User: An arginine on one of my target's helices sits in the middle of the site, with acidic binder side chains reaching toward it. The target is a ribbon-helix-helix domain-containing protein from Rhodocyclales.

Target: MCEYFVKADPIQYEQRTRTIRIHGVLTSIRLENMVWDILAEMAEEEQCTTNHLVVTFHDEILAHRGEVPNFASFLRVTCMRYLRRKLIAAERALPNAPSPALPASASKIVAMATRP

Starting binder: DLKEEKKKEFLRLLLRILNPYLEFFEQMFQDMFDNLPGLSDEENEKISSILMKEMAKYVKLIDKVLKKLAKFLSKDDDDEDDDDEEEEEEEED

In silico complex, binder last:
Amino acid sequence: MCEYFVKADPIQYEQRTRTIRIHGVLTSIRLENMVWDILAEMAEEEQCTTNHLVVTFHDEILAHRGEVPNFASFLRVTCMRYLRRKLIAAERALPNAPSPALPASASKIVAMATRP
Amino acid sequence: DLKEEKKKEFLRLLLRILNPYLEFFEQMFQDMFDNLPGLSDEENEKISSILMKEMAKYVKLIDKVLKKLAKFLSKDDDDEDDDDEEEEEEEED
């Protein structure tokens, strides 16, 4: 990996604990600043607060699984899905997206990432 | 213009190449949430932090690509000689 071109800002992956009231119970959640920022962006898109969005996710998991295991990990997954959705939307914003065959150099890049 | 269409095509292909990396990270975080490796909570958090650090590098790269694309597309209507590349490169670091 070429560190000269891709160097993450350390503050993005520093963890911060935030206390959120979930149905009257103060719950401490420790997540990376990047995750909190993405949750805030998702909440803005849904026209609600970050706290409200987090409570909604908590209730959805509880309803589907009967318990809320590893909630921080769920929030990370959810943020990754959101980022991927935004990337796909950006790609589709380009007019008349073609269906070209992938170039040989793209295949080589993938092979480099998966070296035996 | 032919040159311009080739640049748009290249940027489209670049976005399509970057998408599998986010898909890979999504799957990794999903597996960590499901605890398929059977890790302790402490081990899970430690590995998740490492994965988040690596993923942040790709998000920053994707952001740089999208900014260059947006700037290139807005220059479609304007003269190409009008940008300050030095400021843009400093902002990206």

How do they fit together?

Expert: That arginine is the target's Arg84, and it forms salt bridges with the binder's Glu23 and Glu26. The binder has two helices. The first runs along the target from Leu94 past Leu87 and Met80 to Phe74, while the second reaches target Tyr13, Met34 and Arg76. All structures and binding outcomes here are computed, with none measured in an experiment. Each design edits the best design so far and is compared with it.

User: If we make Leu18Lys in the binder, do we lose affinity?

Expert: Yes, predicted affinity falls. Leu18, on the first helix, only grazes target Leu87, and with lysine the complex cannot be modelled confidently. A charge may be unwelcome beside this hydrophobic patch, or the leucine may support the binder's own fold.

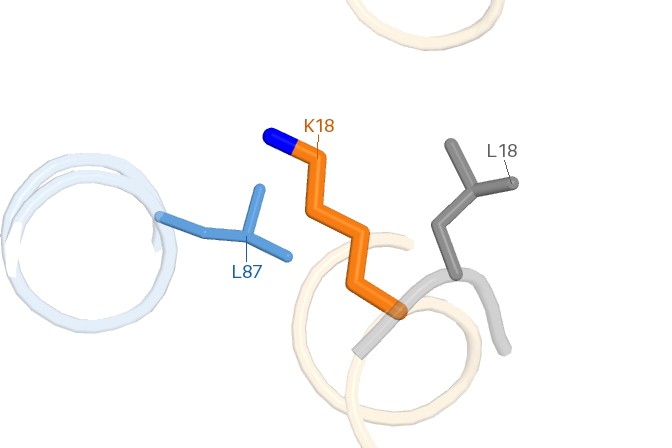
Leu18Lys near target Leu87, with the old side chain gray, the new one orange and target residues blue. These views use one predicted model apiece and draw its polar contacts as dashes; the description keeps to bonds found in a majority of the models.

User: Does Ile17Met do anything to binding at all?

Expert: Not really, it's predicted to be neutral. Neither side chain at this first-helix position keeps a steady hold on the target. Binder Leu73 picks up target Ala93 without evident benefit, so we keep the starting design.

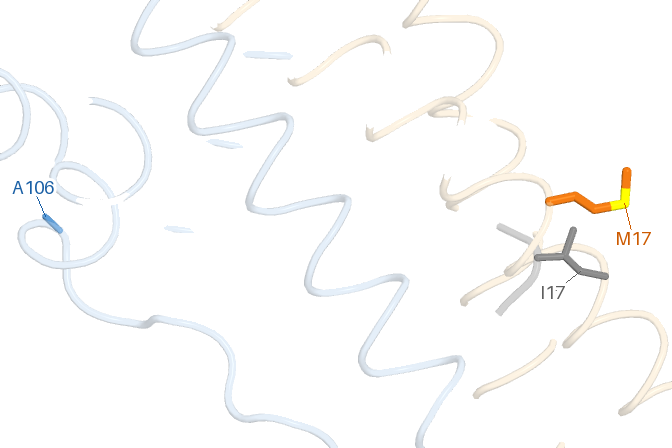
Ile17Met, shown with target Ala106.

User: What is the expected affinity change for the Leu18Asn variant?

Expert: A decrease. Asparagine brushes target Leu87 just as leucine does, but binder Leu22 loses its packing against target Arg84. Since a charged and an uncharged polar residue both fare worse here, Leu18 probably provides hydrophobic support for the interface around it.

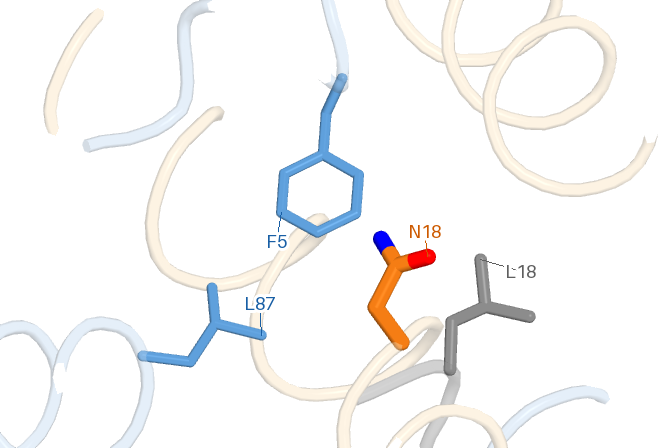
Leu18Asn, shown with target Phe5 and Leu87.

User: Might you tell me if Asn44Arg makes this a weaker binder?

Expert: Not weaker, just equivalent in the prediction. Asn44, on the second helix, skims target Asn70 and Ser73. The longer arginine rests against Asn70, while binder Met52 loses target Met80, perhaps an even trade. The starting design stays.

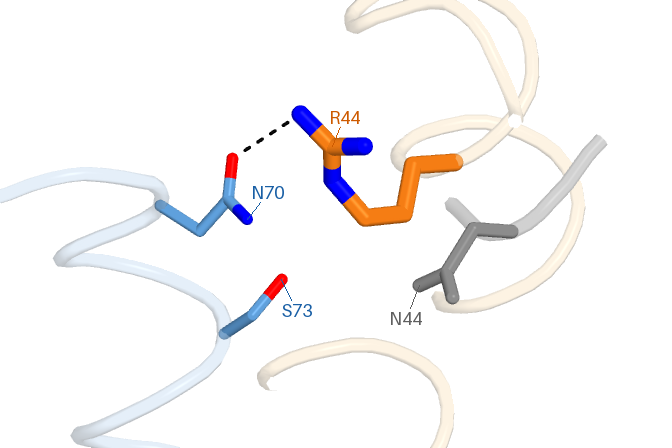
Asn44Arg beside target Asn70 and Ser73.

User: Does Lys57Pro weaken or strengthen the association with the target?

Expert: It strengthens the modelled association. Lys57, on the second helix, has no lasting target contact, whereas proline sits against Ala8 in a target loop. Binder Ala56 gains packing and a backbone hydrogen bond with target Gln12, and binder Val59 reaches target Leu83, though binder Met55 loses target Met34. Proline often bends a helix, which here may bring this stretch closer to the target. This becomes the best design so far.

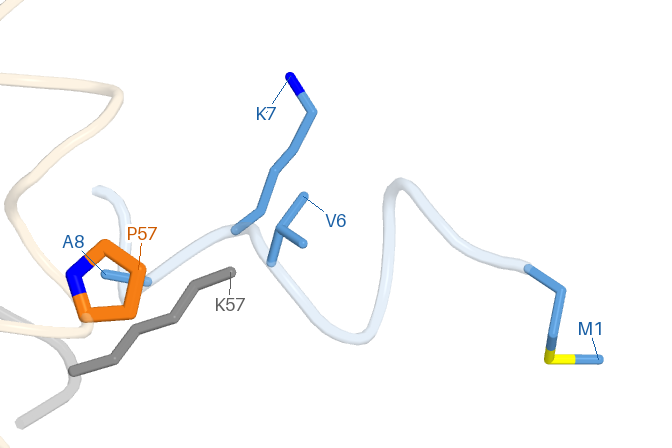
Lys57Pro, shown with target Met1, Val6, Lys7 and Ala8.

User: Do Lys8Glu and Phe29Leu together make this a better binder?

Expert: Yes, they are predicted to. Both lie on the first helix. Glu8 leans on target Leu94, where lysine has no steady contact, and Leu29 covers the same target Arg76, Val77 and Met80 as phenylalanine. Binder Phe10 also gains target Tyr4, while binder Met52 loses target Val35. Neither edit can take the credit alone, and both join Pro57 in the best design so far.

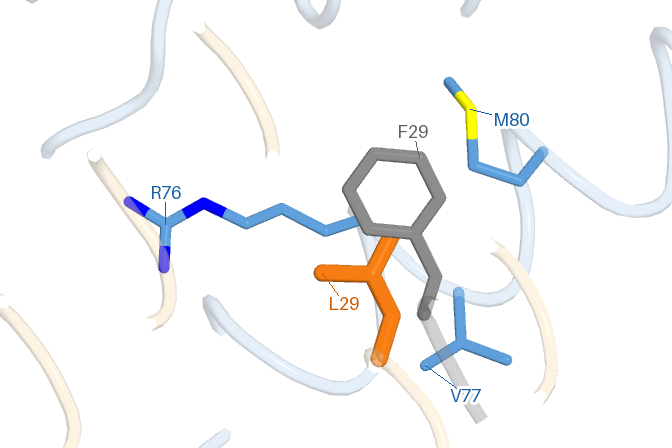
Phe29Leu against target Arg76, Val77 and Met80.

User: If we make Glu26Arg, do we lose affinity?

Expert: Yes, predicted affinity falls sharply. Glu26, on the first helix, forms salt bridges with target Arg81 and Arg84. Arginine gives up both and only grazes target Tyr13, as the binder shifts and loses packing on target Tyr4, Val77 and Leu87. Repulsion from the target's arginines is the likely cause.

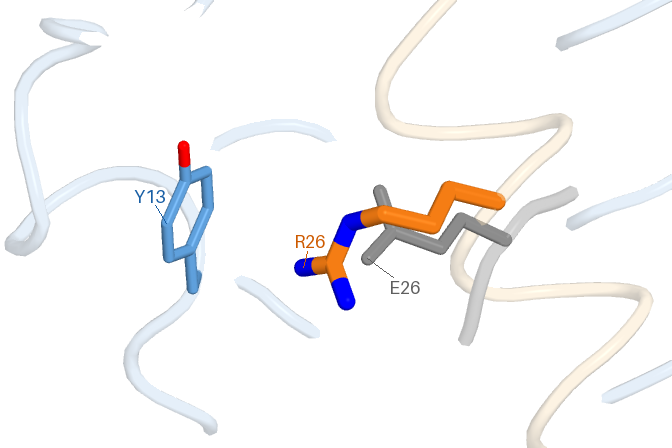
Glu26Arg, shown with target Tyr13.

User: Does Phe33Trp do anything to binding?

Expert: Not really, it's neutral in the prediction. Phe33, late in the first helix, lies against target Arg65, Asn70, Ser73 and Phe74. Tryptophan keeps that packing, adds target Ile61 and hydrogen bonds to the backbone of target Pro69. However, the backbone hydrogen bond to Ser73 goes, as does binder Gln30's bond to target Ala113. The larger ring fits without apparent advantage, so Phe33 stays.

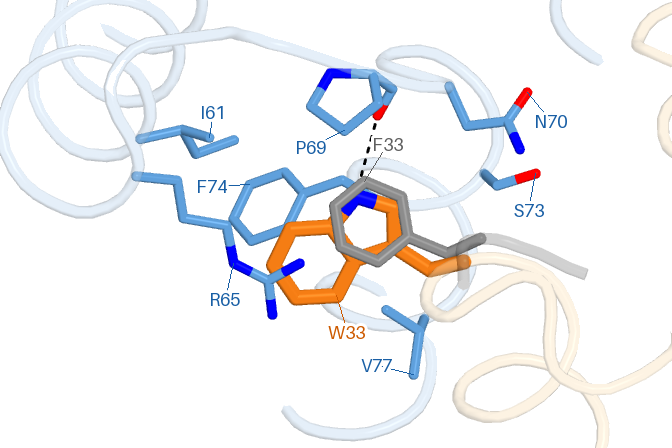
Phe33Trp among target Ile61, Arg65, Pro69, Asn70, Ser73, Phe74 and Val77.

User: What is the expected affinity change for Leu29Gln with Leu69Phe?

Expert: A decrease. Gln29 keeps target Val77 but loses Arg76 and Met80. On the second helix, Phe69 presses on target Ala90 and Leu94, where leucine only skims Leu94. The binder shifts, bringing its Glu8 near the like-charged target Glu91. Either polarity at 29 or bulk at 69 could be responsible.

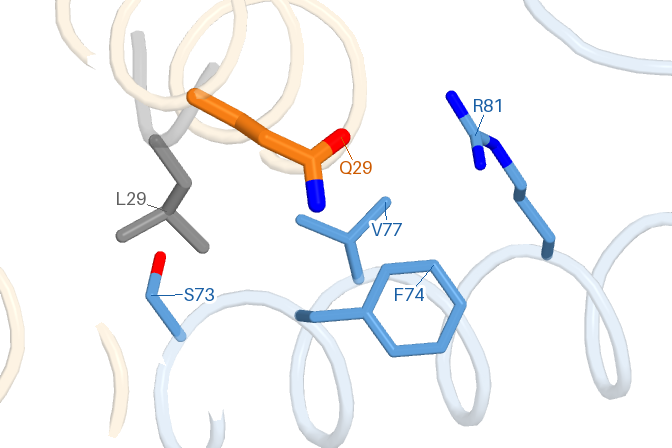
Leu29Gln, shown with target Ser73, Phe74, Val77 and Arg81.

User: I was wondering whether Ile62Tyr makes this a weaker binder.

Expert: Not weaker, just equivalent, by prediction. Ile62, on the second helix, contacts target Leu87. Tyrosine keeps that, and adds packing on target Leu83 and a hydrogen bond to its backbone. Binder Leu22 loses Leu83 and binder Leu66 loses target Lys86, so contacts seem mostly redistributed. We keep isoleucine.

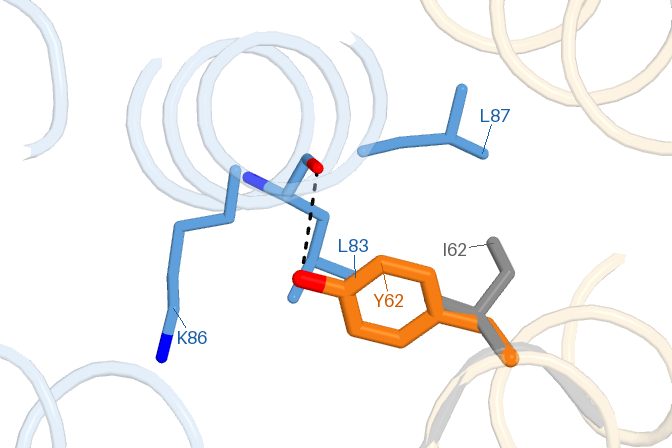
Ile62Tyr beside target Leu83, Lys86 and Leu87.

User: Do Leu15Phe and Gln30Ser together weaken or strengthen the association?

Expert: Neither, as modelled. On the first helix, Phe15 extends leucine's contact with target Leu87 to Ala90, Glu91 and Leu94. The short Ser30 gives up glutamine's hydrogen bonds to target Arg81 and Ala113 and most of its contact with Val77. A gain may be cancelling a loss, and neither edit is kept.

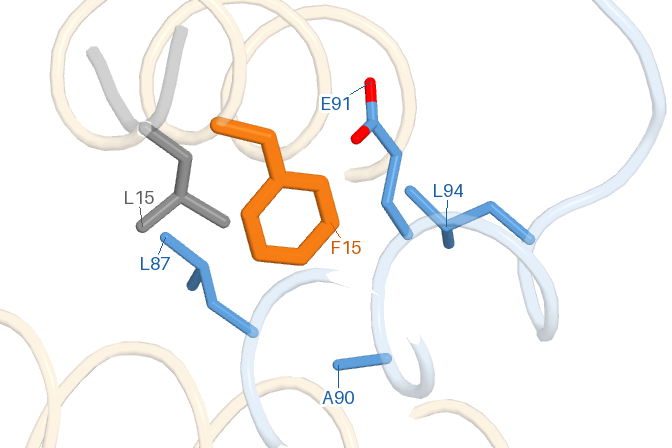
Leu15Phe against target Leu87, Ala90, Glu91 and Leu94.

User: Does Phe33His make this a better binder?

Expert: No, its predicted binding is no different. Histidine still lies against target Asn70, Ser73 and Phe74 and hydrogen bonds to Ser73, but loses Arg65. This partly polar surface seems to accept a smaller, more polar ring. Phe33 remains.

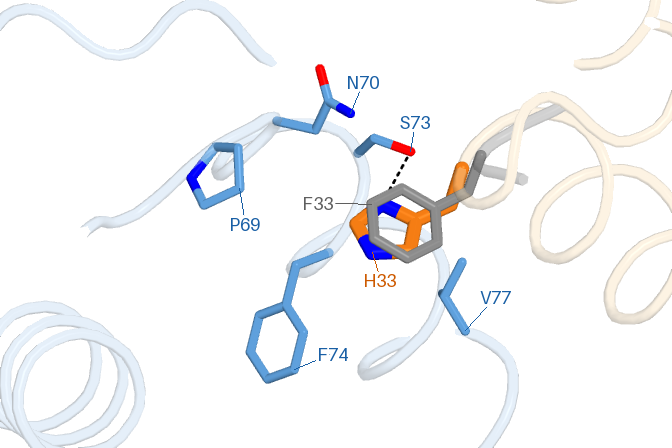
Phe33His among target Pro69, Asn70, Ser73, Phe74 and Val77.

User: If we make Leu61Arg, do we lose affinity?

Expert: No, predicted affinity is kept. Leu61, on the second helix, rests on target Tyr4 and Val6, and arginine holds neither. Binder Val59 and Ile62 gain target Met80 and Leu83 respectively, which may compensate. The edit is not carried forward.

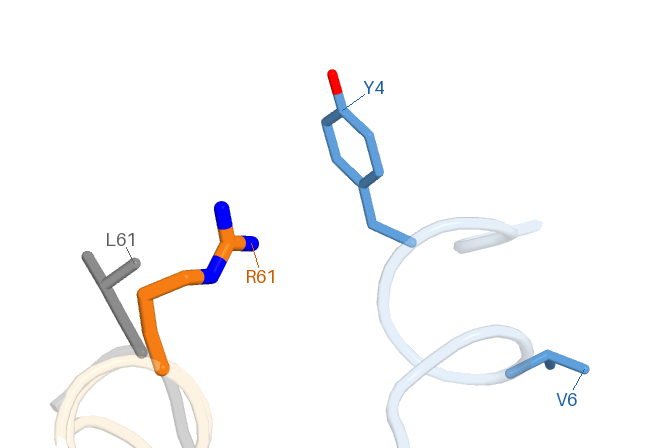
Leu61Arg near target Tyr4 and Val6.

User: Do Phe10Arg and Glu45Asp together do anything to binding?

Expert: Yes, they weaken predicted binding. Phe10, on the first helix, covers target Met1 and Tyr4, while arginine finds no steady partner. On the second helix, the shorter Asp45 keeps the salt bridge to target Arg76 and is no longer close to the like-charged target Glu32, but loses the hydrogen bond to target Gln15. Either loss could matter.

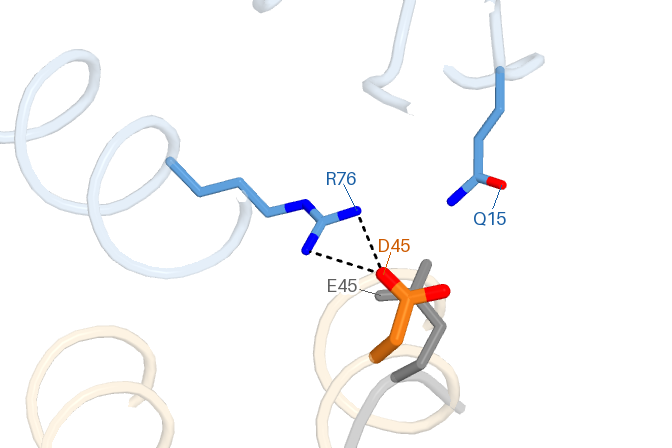
Glu45Asp, shown with target Gln15 and Arg76.

User: What is the expected affinity change for Phe33Met?

Expert: None to speak of. Methionine keeps target Ser73 and Phe74, trades Arg65 for Val77, and makes a backbone hydrogen bond to target Asn70 instead of Ser73. Alongside tryptophan and histidine, this suggests that a fairly large side chain suffices, with or without a ring. We stay with Phe33.

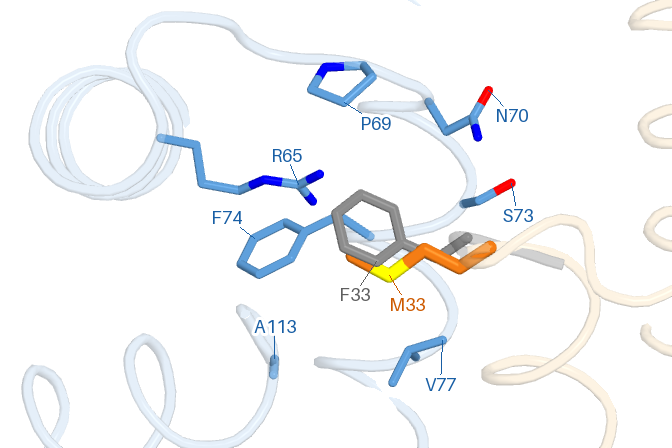
Phe33Met among target Arg65, Pro69, Asn70, Ser73, Phe74, Val77 and Ala113.

User: Might you tell me if Arg12Asn with Ser48Asp makes this a weaker binder?

Expert: Yes, a weaker one in the prediction. On the first helix, Arg12 spans target Glu91 and Leu94, while asparagine reaches only Leu94. On the second, Ser48 hardly meets target Arg76, whereas aspartate forms a salt bridge with it and a hydrogen bond to target Ser73. Binder Phe10 and Lys60 lose target Tyr4 and Val6 respectively. The new bonds look favorable, yet the pair fares worse, and the contacts don't settle which edit is responsible.

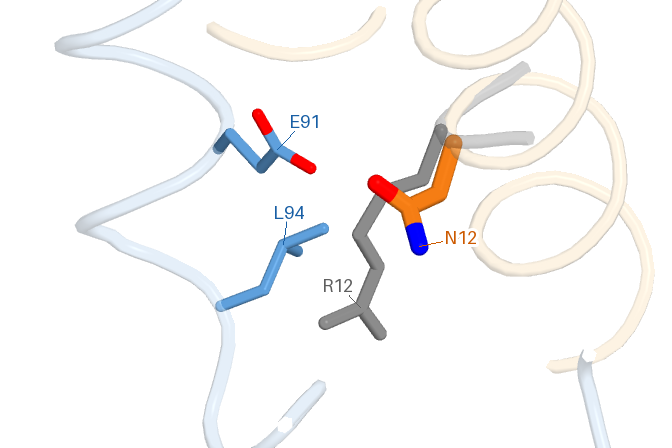
Arg12Asn beside target Glu91 and Leu94.

User: Does Leu73Ile weaken or strengthen the association?

Expert: It is predicted to do neither. Leu73, late in the second helix, touches target Ala93, and isoleucine lets that contact go. It appears to be a dispensable contact at the rim. The best design so far is unchanged.

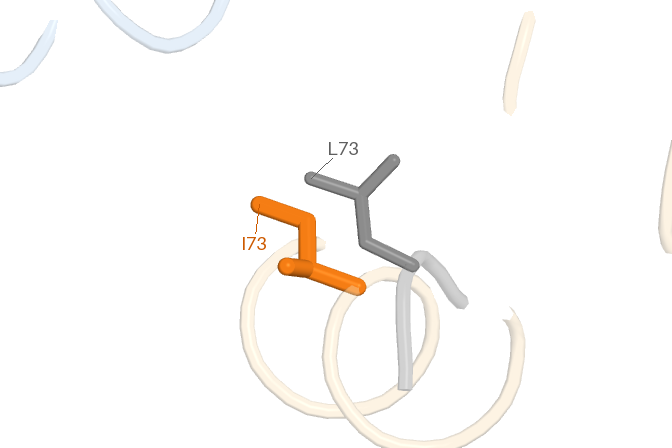
Leu73Ile, with no target residue close enough to be drawn.

User: Does Leu22Gln make this a better binder?

Expert: No, it is predicted to be a far worse one. Leu22, on the first helix, nestles among target Leu83, Arg84 and Leu87, and with glutamine no reliable placement of the binder emerges. Burying a polar amide among those leucines probably disrupts the center of the interface.

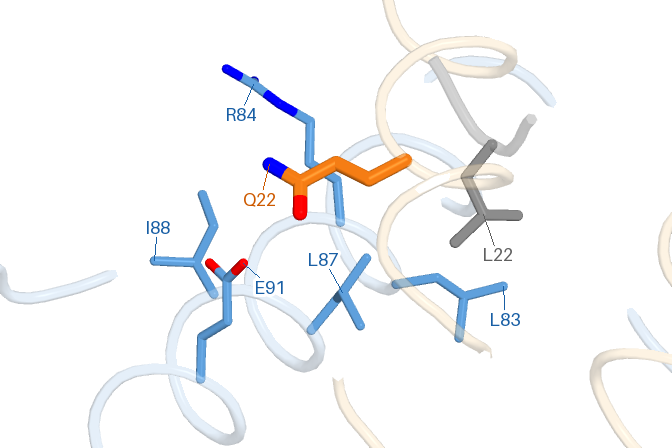
Leu22Gln, shown with target Leu83, Arg84, Leu87, Ile88 and Glu91.

User: If we make Leu69Val, do we lose affinity?

Expert: No, we are predicted to gain it. Leucine only brushes target Leu94, while valine settles against both Ala90 and Leu94, and binder Phe72 gains target Pro95. The smaller side chain may let the second helix sit closer. Phe69 reaches the same target residues in a weaker design, but its pairing with Leu29Gln prevents a clean comparison. Val69 is kept.

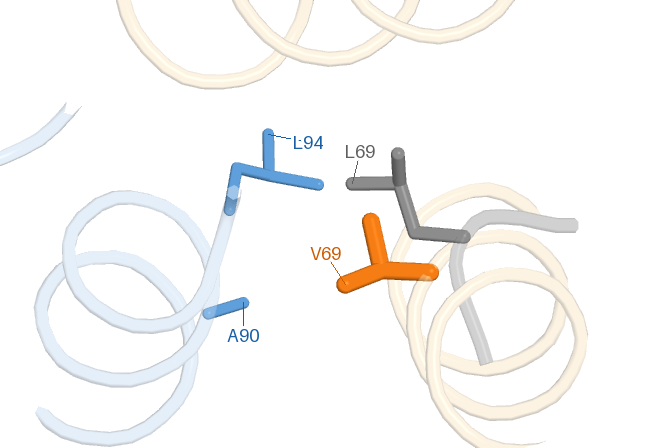
Leu69Val against target Ala90 and Leu94.

User: Which design is best overall?

Expert: The one carrying Lys8Glu, Phe29Leu, Lys57Pro and Leu69Val. It is predicted to bind far better than the starting design, with a confidently modelled interface.

Final binder: DLKEEKKEEFLRLLLRILNPYLEFFEQMLQDMFDNLPGLSDEENEKISSILMKEMAPYVKLIDKVLKKVAKFLSKDDDDEDDDDEEEEEEEED

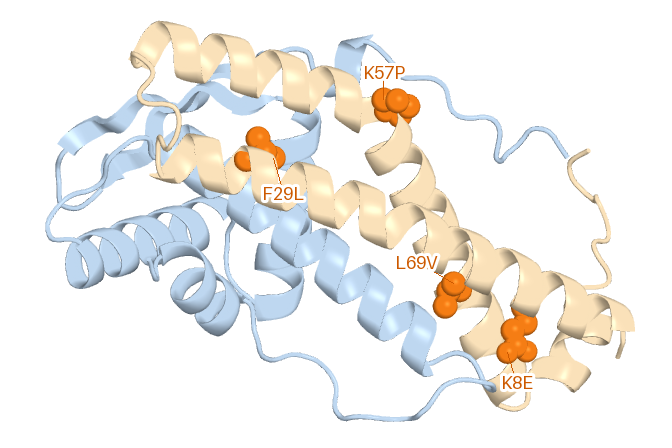
The whole final complex, with the target pale blue, the binder pale orange and side chains that differ from the start as orange spheres.

User: So what does this target want from a binder?

Expert: The predictions favor a hydrophobic center flanked by acids. Binder Leu22 fits among target Leu83, Arg84 and Leu87, with Leu18 apparently supporting it. Binder Glu26 pairs with target Arg81 and Arg84. Binder Glu23 and Glu45 also meet target arginines, though neither is edited alone.

Around that center, the predictions favor compact side chains on the second helix: proline at binder position 57 against the target loop around Ala8, and valine at 69 against target Ala90 and Leu94. Glu8 and Leu29 are favored as a pair. Binder position 33 accepts varied large side chains, and the single edits at 17, 44, 61, 62 and 73 change little, even where they add contacts.

The predictions argue most strongly against a positive charge at 26 or a polar residue at 22, and also against polar residues at 18. The pairs Leu29Gln with Leu69Phe, Phe10Arg with Glu45Asp, and Arg12Asn with Ser48Asp are likewise best avoided.